Target, a PilZ domain-containing protein from Planctomycetota: MTTHDETVHGTGFISSTLSISGGSPLDGSATLFQLDGERFGEMHSLVELAISDQALEGRTAAPLSAGAAVSLGFEAPGTPARHGEVVKCDPCGEGWRIGIRLADAA

Starting binder, a 117-residue nanobody (VHH): DVQLVESGGGVVQPGGSLRLSCVASGYTSSIYVMGWYRQAPGKEREKVAHIRRRGRISYADSAKGRFTISRDESKNTVYLQMNSLRPEDTAAYYCRAFDIVLFAQYWGQGTLVTVSS

A model of the two together, with the target as the first chain:
């Protein structure tokens, strides 16, 4: 039997197309706030987080539009808010796997 | 902290115009987007329009073609120009802002618009 992760360490979760290279799991959830568009002001919970300086991956119950500008607040203490753009939204079980390109941290 | 103060509401006849203003004061340097919501008696609050940094604008279907959102050069004031007003536009109009650094939202106290003959 081959070991679980030798194909891709981060992709052992869901899909390699949603994995962020070099990302680390982040405990807790995030709250996503939609910053523009017709869905401005919608808030969504993201779980199963993986984050790097440039990207965030997580799972939501509802789909998000690619290209949406978003802000993220994190449950984990000491984790500053980030903002960015949704770049992937793929079905994942009963929900959706979301990839977000992050802007530089403040 | 941020405070939002709306003004410009009032009573106007159908077909008339009003311009609402929302002035943001306090620590406003990380306010990313500002916009307008409204709530008519007995209805839920609904989005009207918003404008974010670099001028990207969005309108609700009910506002398209009649309302224009704009921002003062100072970036601390947002306007809603409302033309061709109808009785169904009667509502309290609220300013909303979102701070992208603090992950915080703010609401104004509202300004009343009444469209009636």
């Amino acid at each position: 039997m081959t070991t679980h992760d030798e194909t891709v360490h981060g992709t052992g979760f869901i899909s390699s197309t949603l994995s962020i290279s070099g990302g680390s799991p982040l405990d807790g959830s995030a709250t996503l706030f939609q910053l523009d568009g017709e869905r401005f002001g919608e808030m969504h919970s993201l779980v199963e987080l993986a984050i790097s300086d440039q990207a965030l991956e997580g799972r939501t119950a509802a789909p998000l539009s690619a290209g949406a500008a978003v802000s993220l607040g994190f449950e984990a203490p000491g984790t500053p808010a980030r903002h960015g753009e949704v770049v992937k939204c793929d079905p994942c079980g009963e929900g959706w796997r979301i990839g977000i390109r992050l802007a530089d941290a403040a | 902290d941020v405070q939002l103060v709306e003004s410009g509401g009032g009573v106007v006849q159908p077909g008339g115009s009003l311009r609402l203003s929302c002035v943001a004061s306090g620590y406003t340097s990380s306010i990313y987007v500002m916009g307008w919501y409204r709530q008519a008696p007995g209805k839920e609050r609904e989005k009207v329009a918003h404008i974010r940094r670099r001028g990207r604008i969005s309108y609700a279907d009910s506002a398209k073609g009649r309302f224009t959102i704009s921002r003062d050069e100072s970036k601390n004031t947002v306007y809603l120009q409302m033309n061709s007003l109808r009785p169904e536009d009667t509502a309290a109009y609220y300013c909303r802002a979102f701070d992208i650094v603090l992950f915080a939202q703010y609401w104004g106290q509202g300004t009343l618009v009444t469209v009636s003959s």

The site comprised target strand residues, including T31, F33, S71–G73 and H83, and a loop running through L35, D36, G37, E38 and F40. The binder's CDR3 lay mainly against the strands, while CDR1, CDR2 and part of the framework met the loop. Numbering was sequential along each chain, without an antibody scheme. All structures and binding effects were computed rather than measured. Each candidate was built from, and compared with, the best design so far, the incumbent.

The first candidate carried R96→T and F103→T in CDR3. R96 had rested on target F33, and F103 on target T31, F33 and S71–G73. The pair was predicted to weaken binding greatly. No reliable pose emerged, perhaps because two small threonines could not cover the same strand surface.

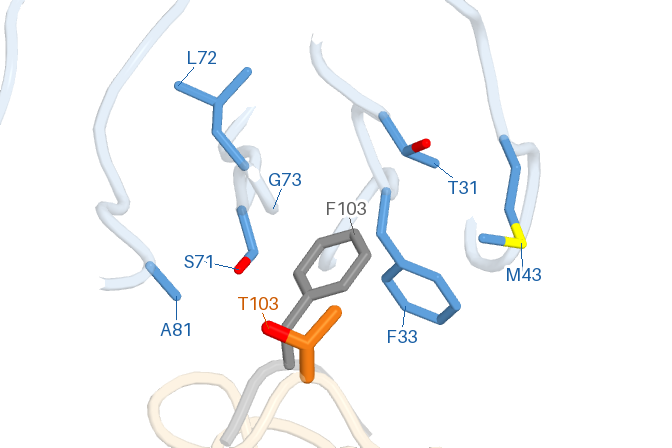
F103→T, overlaid on the incumbent's pose near target T31, F33 and S71–G73, with the old side chain gray, the new one orange and target residues blue. Dashes in these pictures mark polar contacts in a single prediction; a bond that most other predictions lack is treated as absent in the text.

The second combined V33→I, S58→Q and F103→I, at residues contacting target F40, G37 and the strands, respectively. By prediction, these were likely to impair binding severely. The complex could not be placed with confidence. Isoleucine kept position 103 hydrophobic but lacked a flat ring, one possible cause among the three replacements.

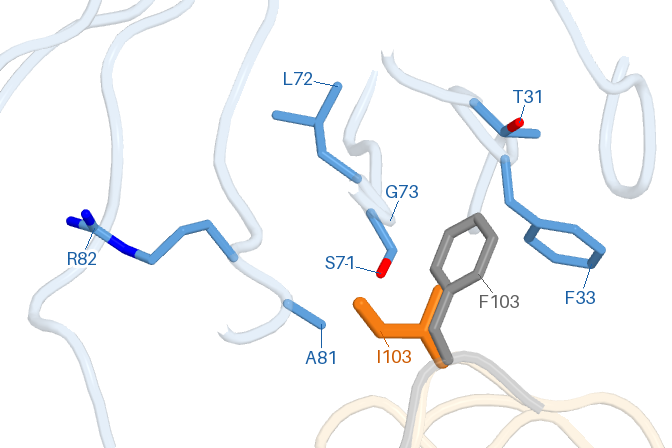
F103→I, overlaid on the incumbent's pose near target T31, F33 and S71–G73.

Next came Y32→R, at a CDR1 residue lying against target L35, with F103→Y on the strands. For this binder, the pair was expected to hinder binding strongly. The pose was again uncertain. Tyrosine preserved the ring, so its hydroxyl may have fitted poorly, or the new charge beside L35 may have been responsible.

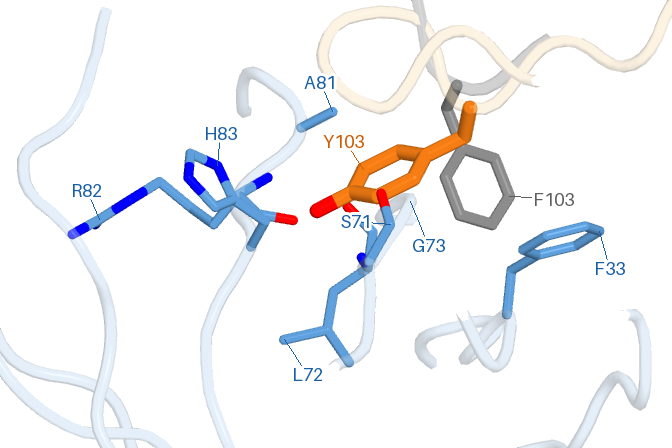
F103→Y, overlaid on the incumbent's pose near target F33, S71–G73 and A81.

Y32→P and S58→A altered the residues touching target L35 and G37. Under these replacements, the modelled interface became neither clearly stronger nor weaker. P32 made no stable contact, A58 met target F40, and binder V33 and Y37 left that ring. Binder R52 reached L35 and R96 hydrogen-bonded to the target G41 backbone, so gains apparently offset losses. The starting design remained the incumbent.

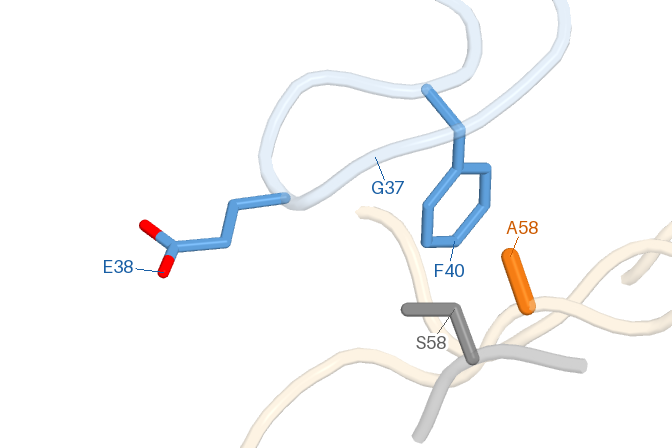
S58→A beside target G37, E38 and F40.

H50→W in CDR2 was paired with F98→H in CDR3. H50 had contacted target D36, G37 and F40 and hydrogen-bonded to the G37 backbone; F98 had lain against target F33, L35 and S71. The pair was predicted to improve binding and was carried forward. W50 packed against F40, H98 kept F33 and added a hydrogen bond to S71, and binder Q105 reached F33. A broader ring against phenylalanine and a polar ring beside serine were both plausible gains, though their effects were not separated.

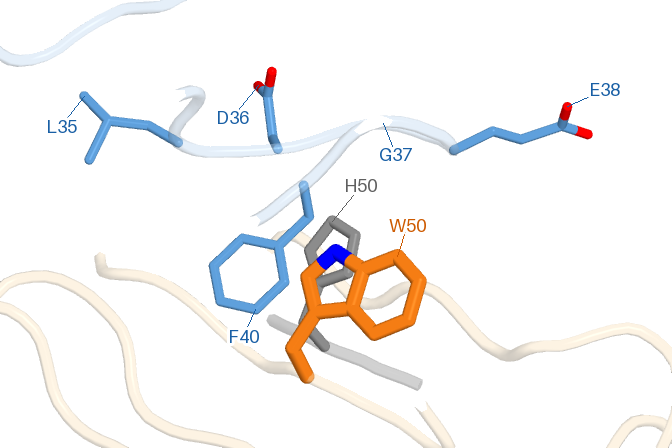
H50→W beside target L35–E38 and F40.

The next candidate carried R52→F, V101→T and F103→L. R52 had formed a salt bridge with target D36, V101 had touched target A106, and F103 had covered its strand patch, now including M43. The set was computed as likely to impair binding severely. It gave no dependable pose; leucine may have been a poor substitute for the ring at 103, although the salt bridge was removed too.

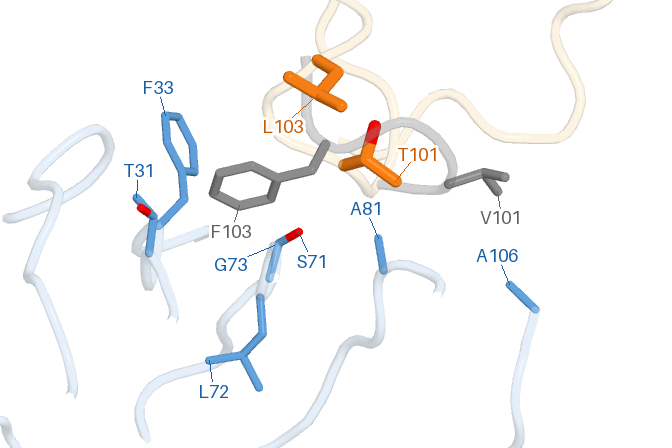
F103→L and V101→T, with target T31, F33, S71–G73 and A106.

S58→T changed a residue that only grazed target G37, and F103→S accompanied it on the strands. For this binder, the pair was predicted to hinder binding greatly. No convincing complex formed. Since S58 had made little contact, losing the large nonpolar side chain at 103 seemed the likelier cause.

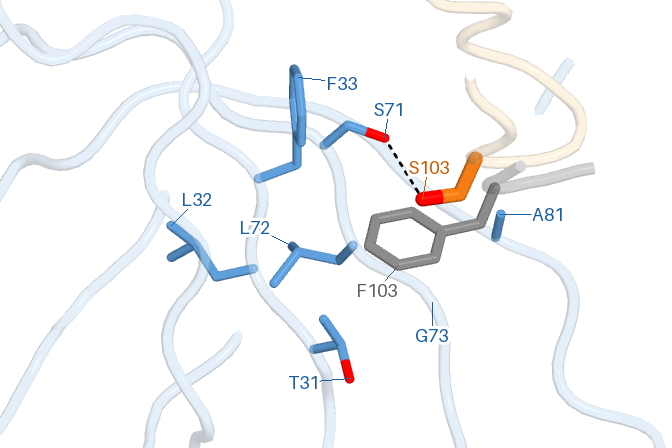
F103→S near target T31, F33 and S71–G73.

V33→A and Q105→D replaced residues resting on target F40 and F33, respectively. Under this pair, the modelled interface became stronger, and the candidate became the incumbent. A33 still touched F40, while D105 met target M43, which binder F103 no longer reached. Alanine may have left more room for the F40 ring, but the contacts did not clearly explain the gain.

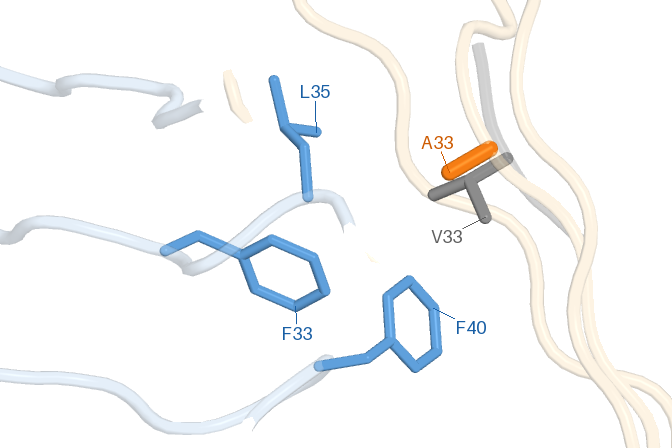
V33→A beside target F33, L35 and F40.

Y32→I, A33→V and F103→N changed the contacts with target L35, F40 and the strands. Together they were predicted to weaken binding sharply. The pose was unresolved. A polar amide probably suited the strand patch poorly, and the return to valine may have added to the loss.

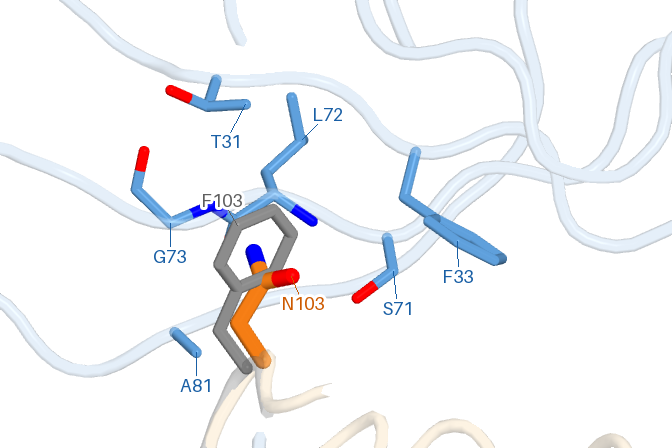
F103→N, overlaid on the incumbent's pose near target T31, F33 and S71–G73.

Y32→L, at the contact with target L35, was combined with R56→G, at a CDR2 residue salt-bridged to target D36. The model indicated that these probably impaired binding. L32 retained L35, but G56 had no lasting contact, binder R52 lost its packing against D36, and binder D61 approached the like-charged target E38. A poorer match to the acidic loop was a plausible reason, and neither replacement was kept.

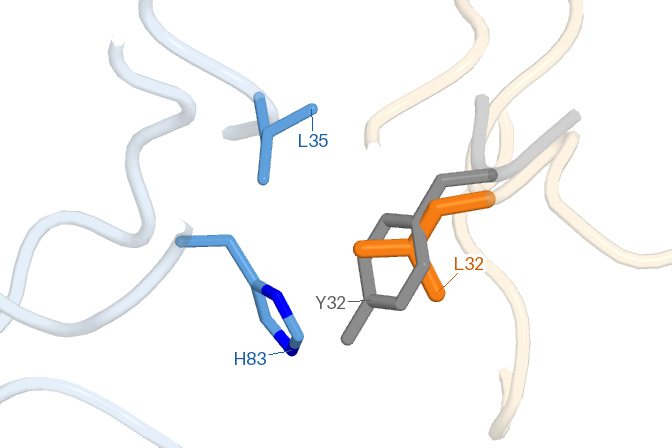
Y32→L beside target L35 and H83.

W50→H and R56→D followed. W50 had lain against target G37 and F40, with a hydrogen bond to the G37 backbone, and R56 had paired with D36. For this binder, the combination was expected to hinder binding strongly. H50 contacted D36, G37 and F40 without that bond, while D56 sat near target D36 and binder D61 near target E38. Charge repulsion probably compounded the loss of the larger ring.

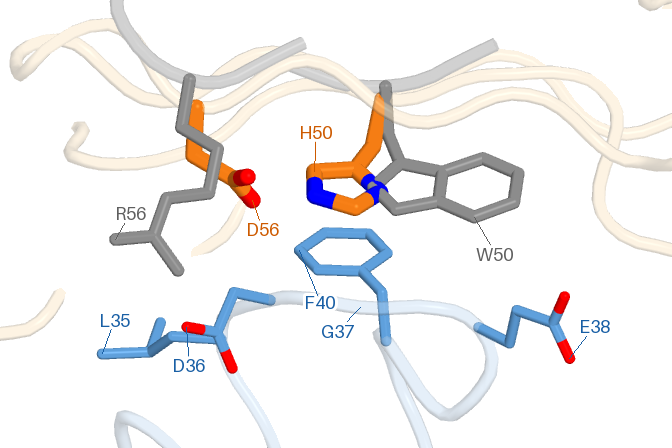
W50→H and R56→D beside target L35–E38 and F40.

S30→G, R52→N and I57→T were made together. Only R52 had a steady target contact, its salt bridge and packing with D36. Under these replacements, the predicted interface became stronger, and all three were carried forward. G30 and T57 remained off the target, whereas N52 hydrogen-bonded to the target L35 backbone and touched F40. Binder W50 spread onto target F33 and G41, and binder S58 took over its hydrogen bond to G37, while framework Y37 and K47 stopped packing against F40. The shorter, neutral residue may have let the loop settle closer, although indirect effects of the other two replacements could not be excluded.

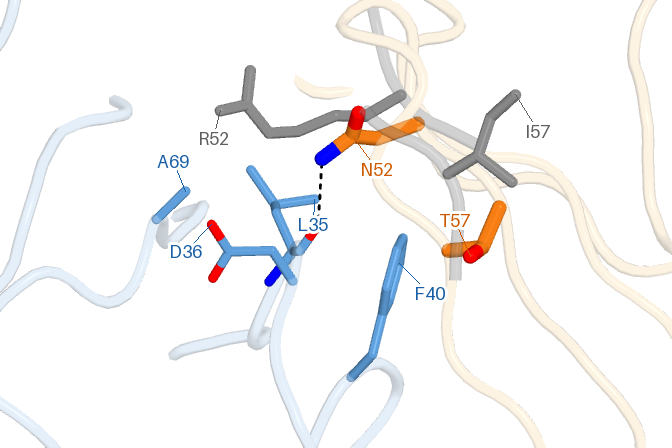
R52→N and I57→T, with target L35, D36 and F40.

I51→V and S58→I both lay in CDR2. I51 had only brushed target F40; S58 had packed against it and hydrogen-bonded to the G37 backbone. The pair was predicted to weaken binding. V51 lost contact and I58 touched G37 without the bond. Binder N52 also lost its bond to L35, and W50 withdrew from target F33 and G41, suggesting that a bulky residue at 58 displaced the loop.

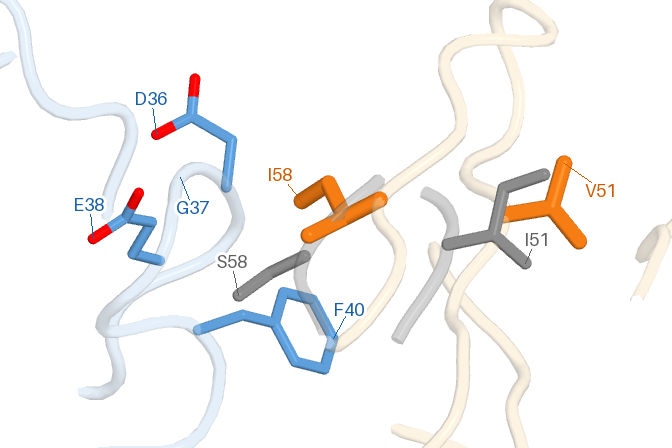
S58→I and I51→V beside target D36–E38 and F40.

A33→E and R56→K replaced a residue resting on target F40 and one now only skimming D36 and F40. By prediction, they were likely to impair binding severely. No trustworthy pose was obtained. Lysine conserved the charge at 56, so a carboxylate forced against the F40 ring seemed the more probable cause.

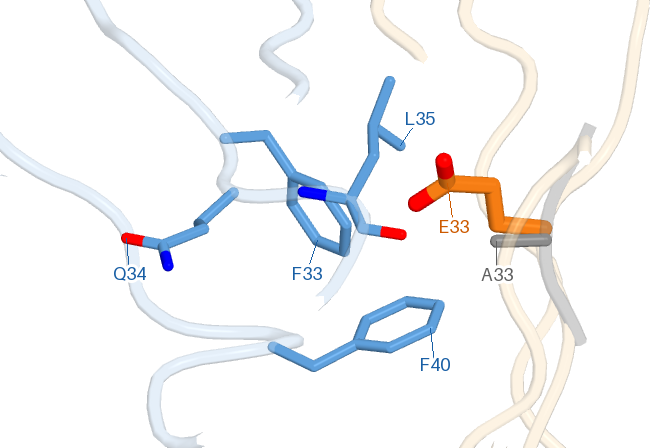
A33→E, overlaid on the incumbent's pose near target F33, L35 and F40.

L102→M, at a marginal contact with target A81, was paired with F103→Q on the strands. For this binder, the pair was computed to hinder binding greatly. The binding position was indeterminate. The first change was conservative, which pointed to the exchange of a rigid ring for a flexible, polar side chain at 103.

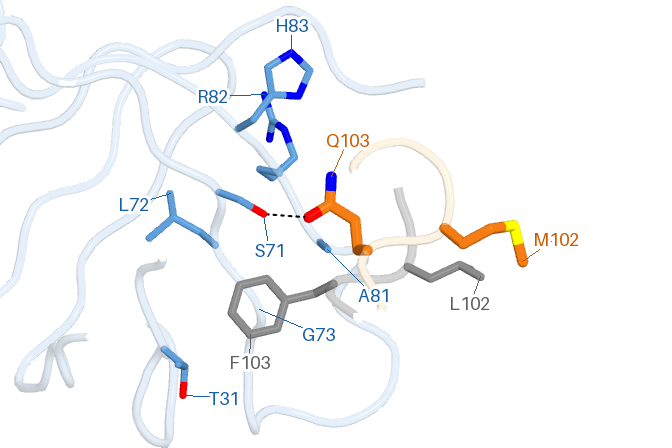
F103→Q and L102→M, with target T31, S71–G73 and A81.

I51→W and I100→G changed a residue at the edge of target F40 and a CDR3 residue packed against target L35, S71 and H83. Under this pair, the modelled interface became much weaker. W51 found no stable contact, and G100 only grazed S71 and A81. Binder W50 lost target F33 and G41, and N52 lost F40, despite a few gains such as binder Y32 reaching H83. Glycine probably left a hydrophobic gap, and tryptophan may have distorted CDR2.

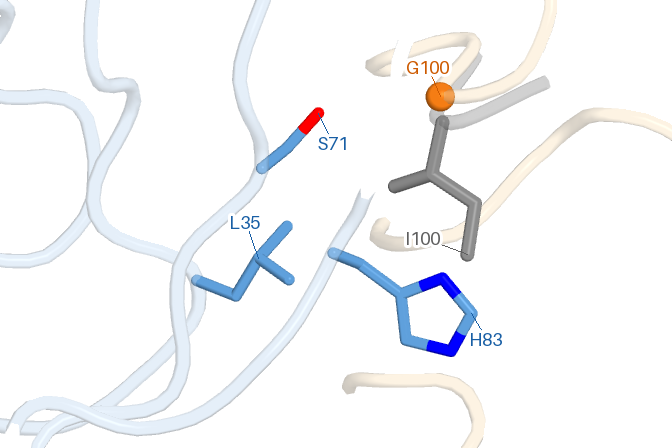
I100→G beside target L35, S71 and H83.

R56→Y, V101→F and F103→Q were combined. R56 had lightly touched target D36 and F40, V101 had lightly touched A81, and F103 had covered the strand patch. The set was predicted to weaken binding greatly. No reliable pose emerged, so new rings elsewhere apparently did not compensate for the one removed at 103.

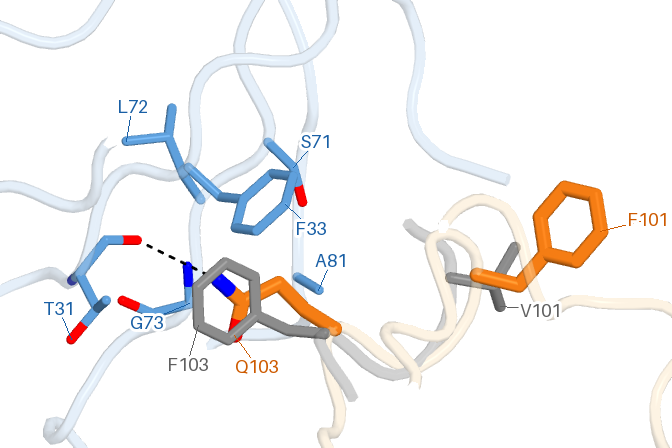
F103→Q and V101→F, with target T31, F33, S71–G73 and A81.

The best design overall carried S30→G, V33→A, H50→W, R52→N, I57→T, F98→H and Q105→D. It had a confidently modelled interface and was predicted to bind far better than the starting design.

Final sequence: DVQLVESGGGVVQPGGSLRLSCVASGYTSGIYAMGWYRQAPGKEREKVAWINRRGRTSYADSAKGRFTISRDESKNTVYLQMNSLRPEDTAAYYCRAHDIVLFADYWGQGTLVTVSS

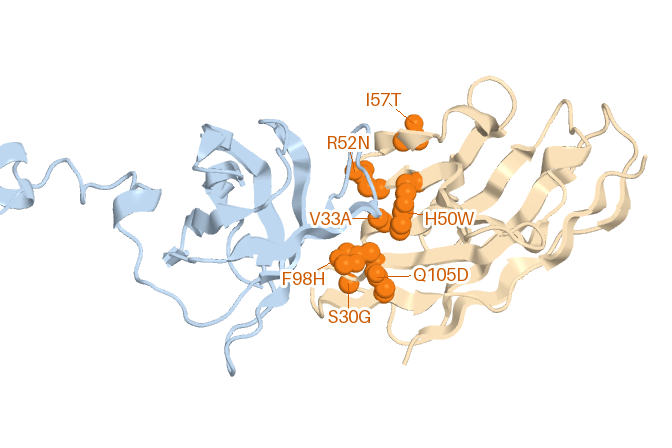
The final complex, with the target pale blue, the binder pale orange and side chains that differ from the start as orange spheres.

On the target's strands, the predictions favored phenylalanine at binder position 103, covering T31, F33 and S71–G73. Every candidate lacking it fared far worse, although each also carried other replacements. Beside it, they favored a hydrophobic residue such as I100 against target L35, S71 and H83, and H98 to pack against F33 while hydrogen-bonding to S71. Around target F40, they favored a broad W50 and a small, nonpolar A33. Along the loop, they favored hydrogen bonds to the target backbone: N52 to L35, S58 to G37, and framework K47 to E38 and F40. Position 32 appeared more tolerant, and salt bridges to target D36 proved dispensable in the best design. The predictions argued against acidic residues facing target D36 or F40, bulk at binder position 58, and stripping the side chain from position 100, each inferred from combined replacements.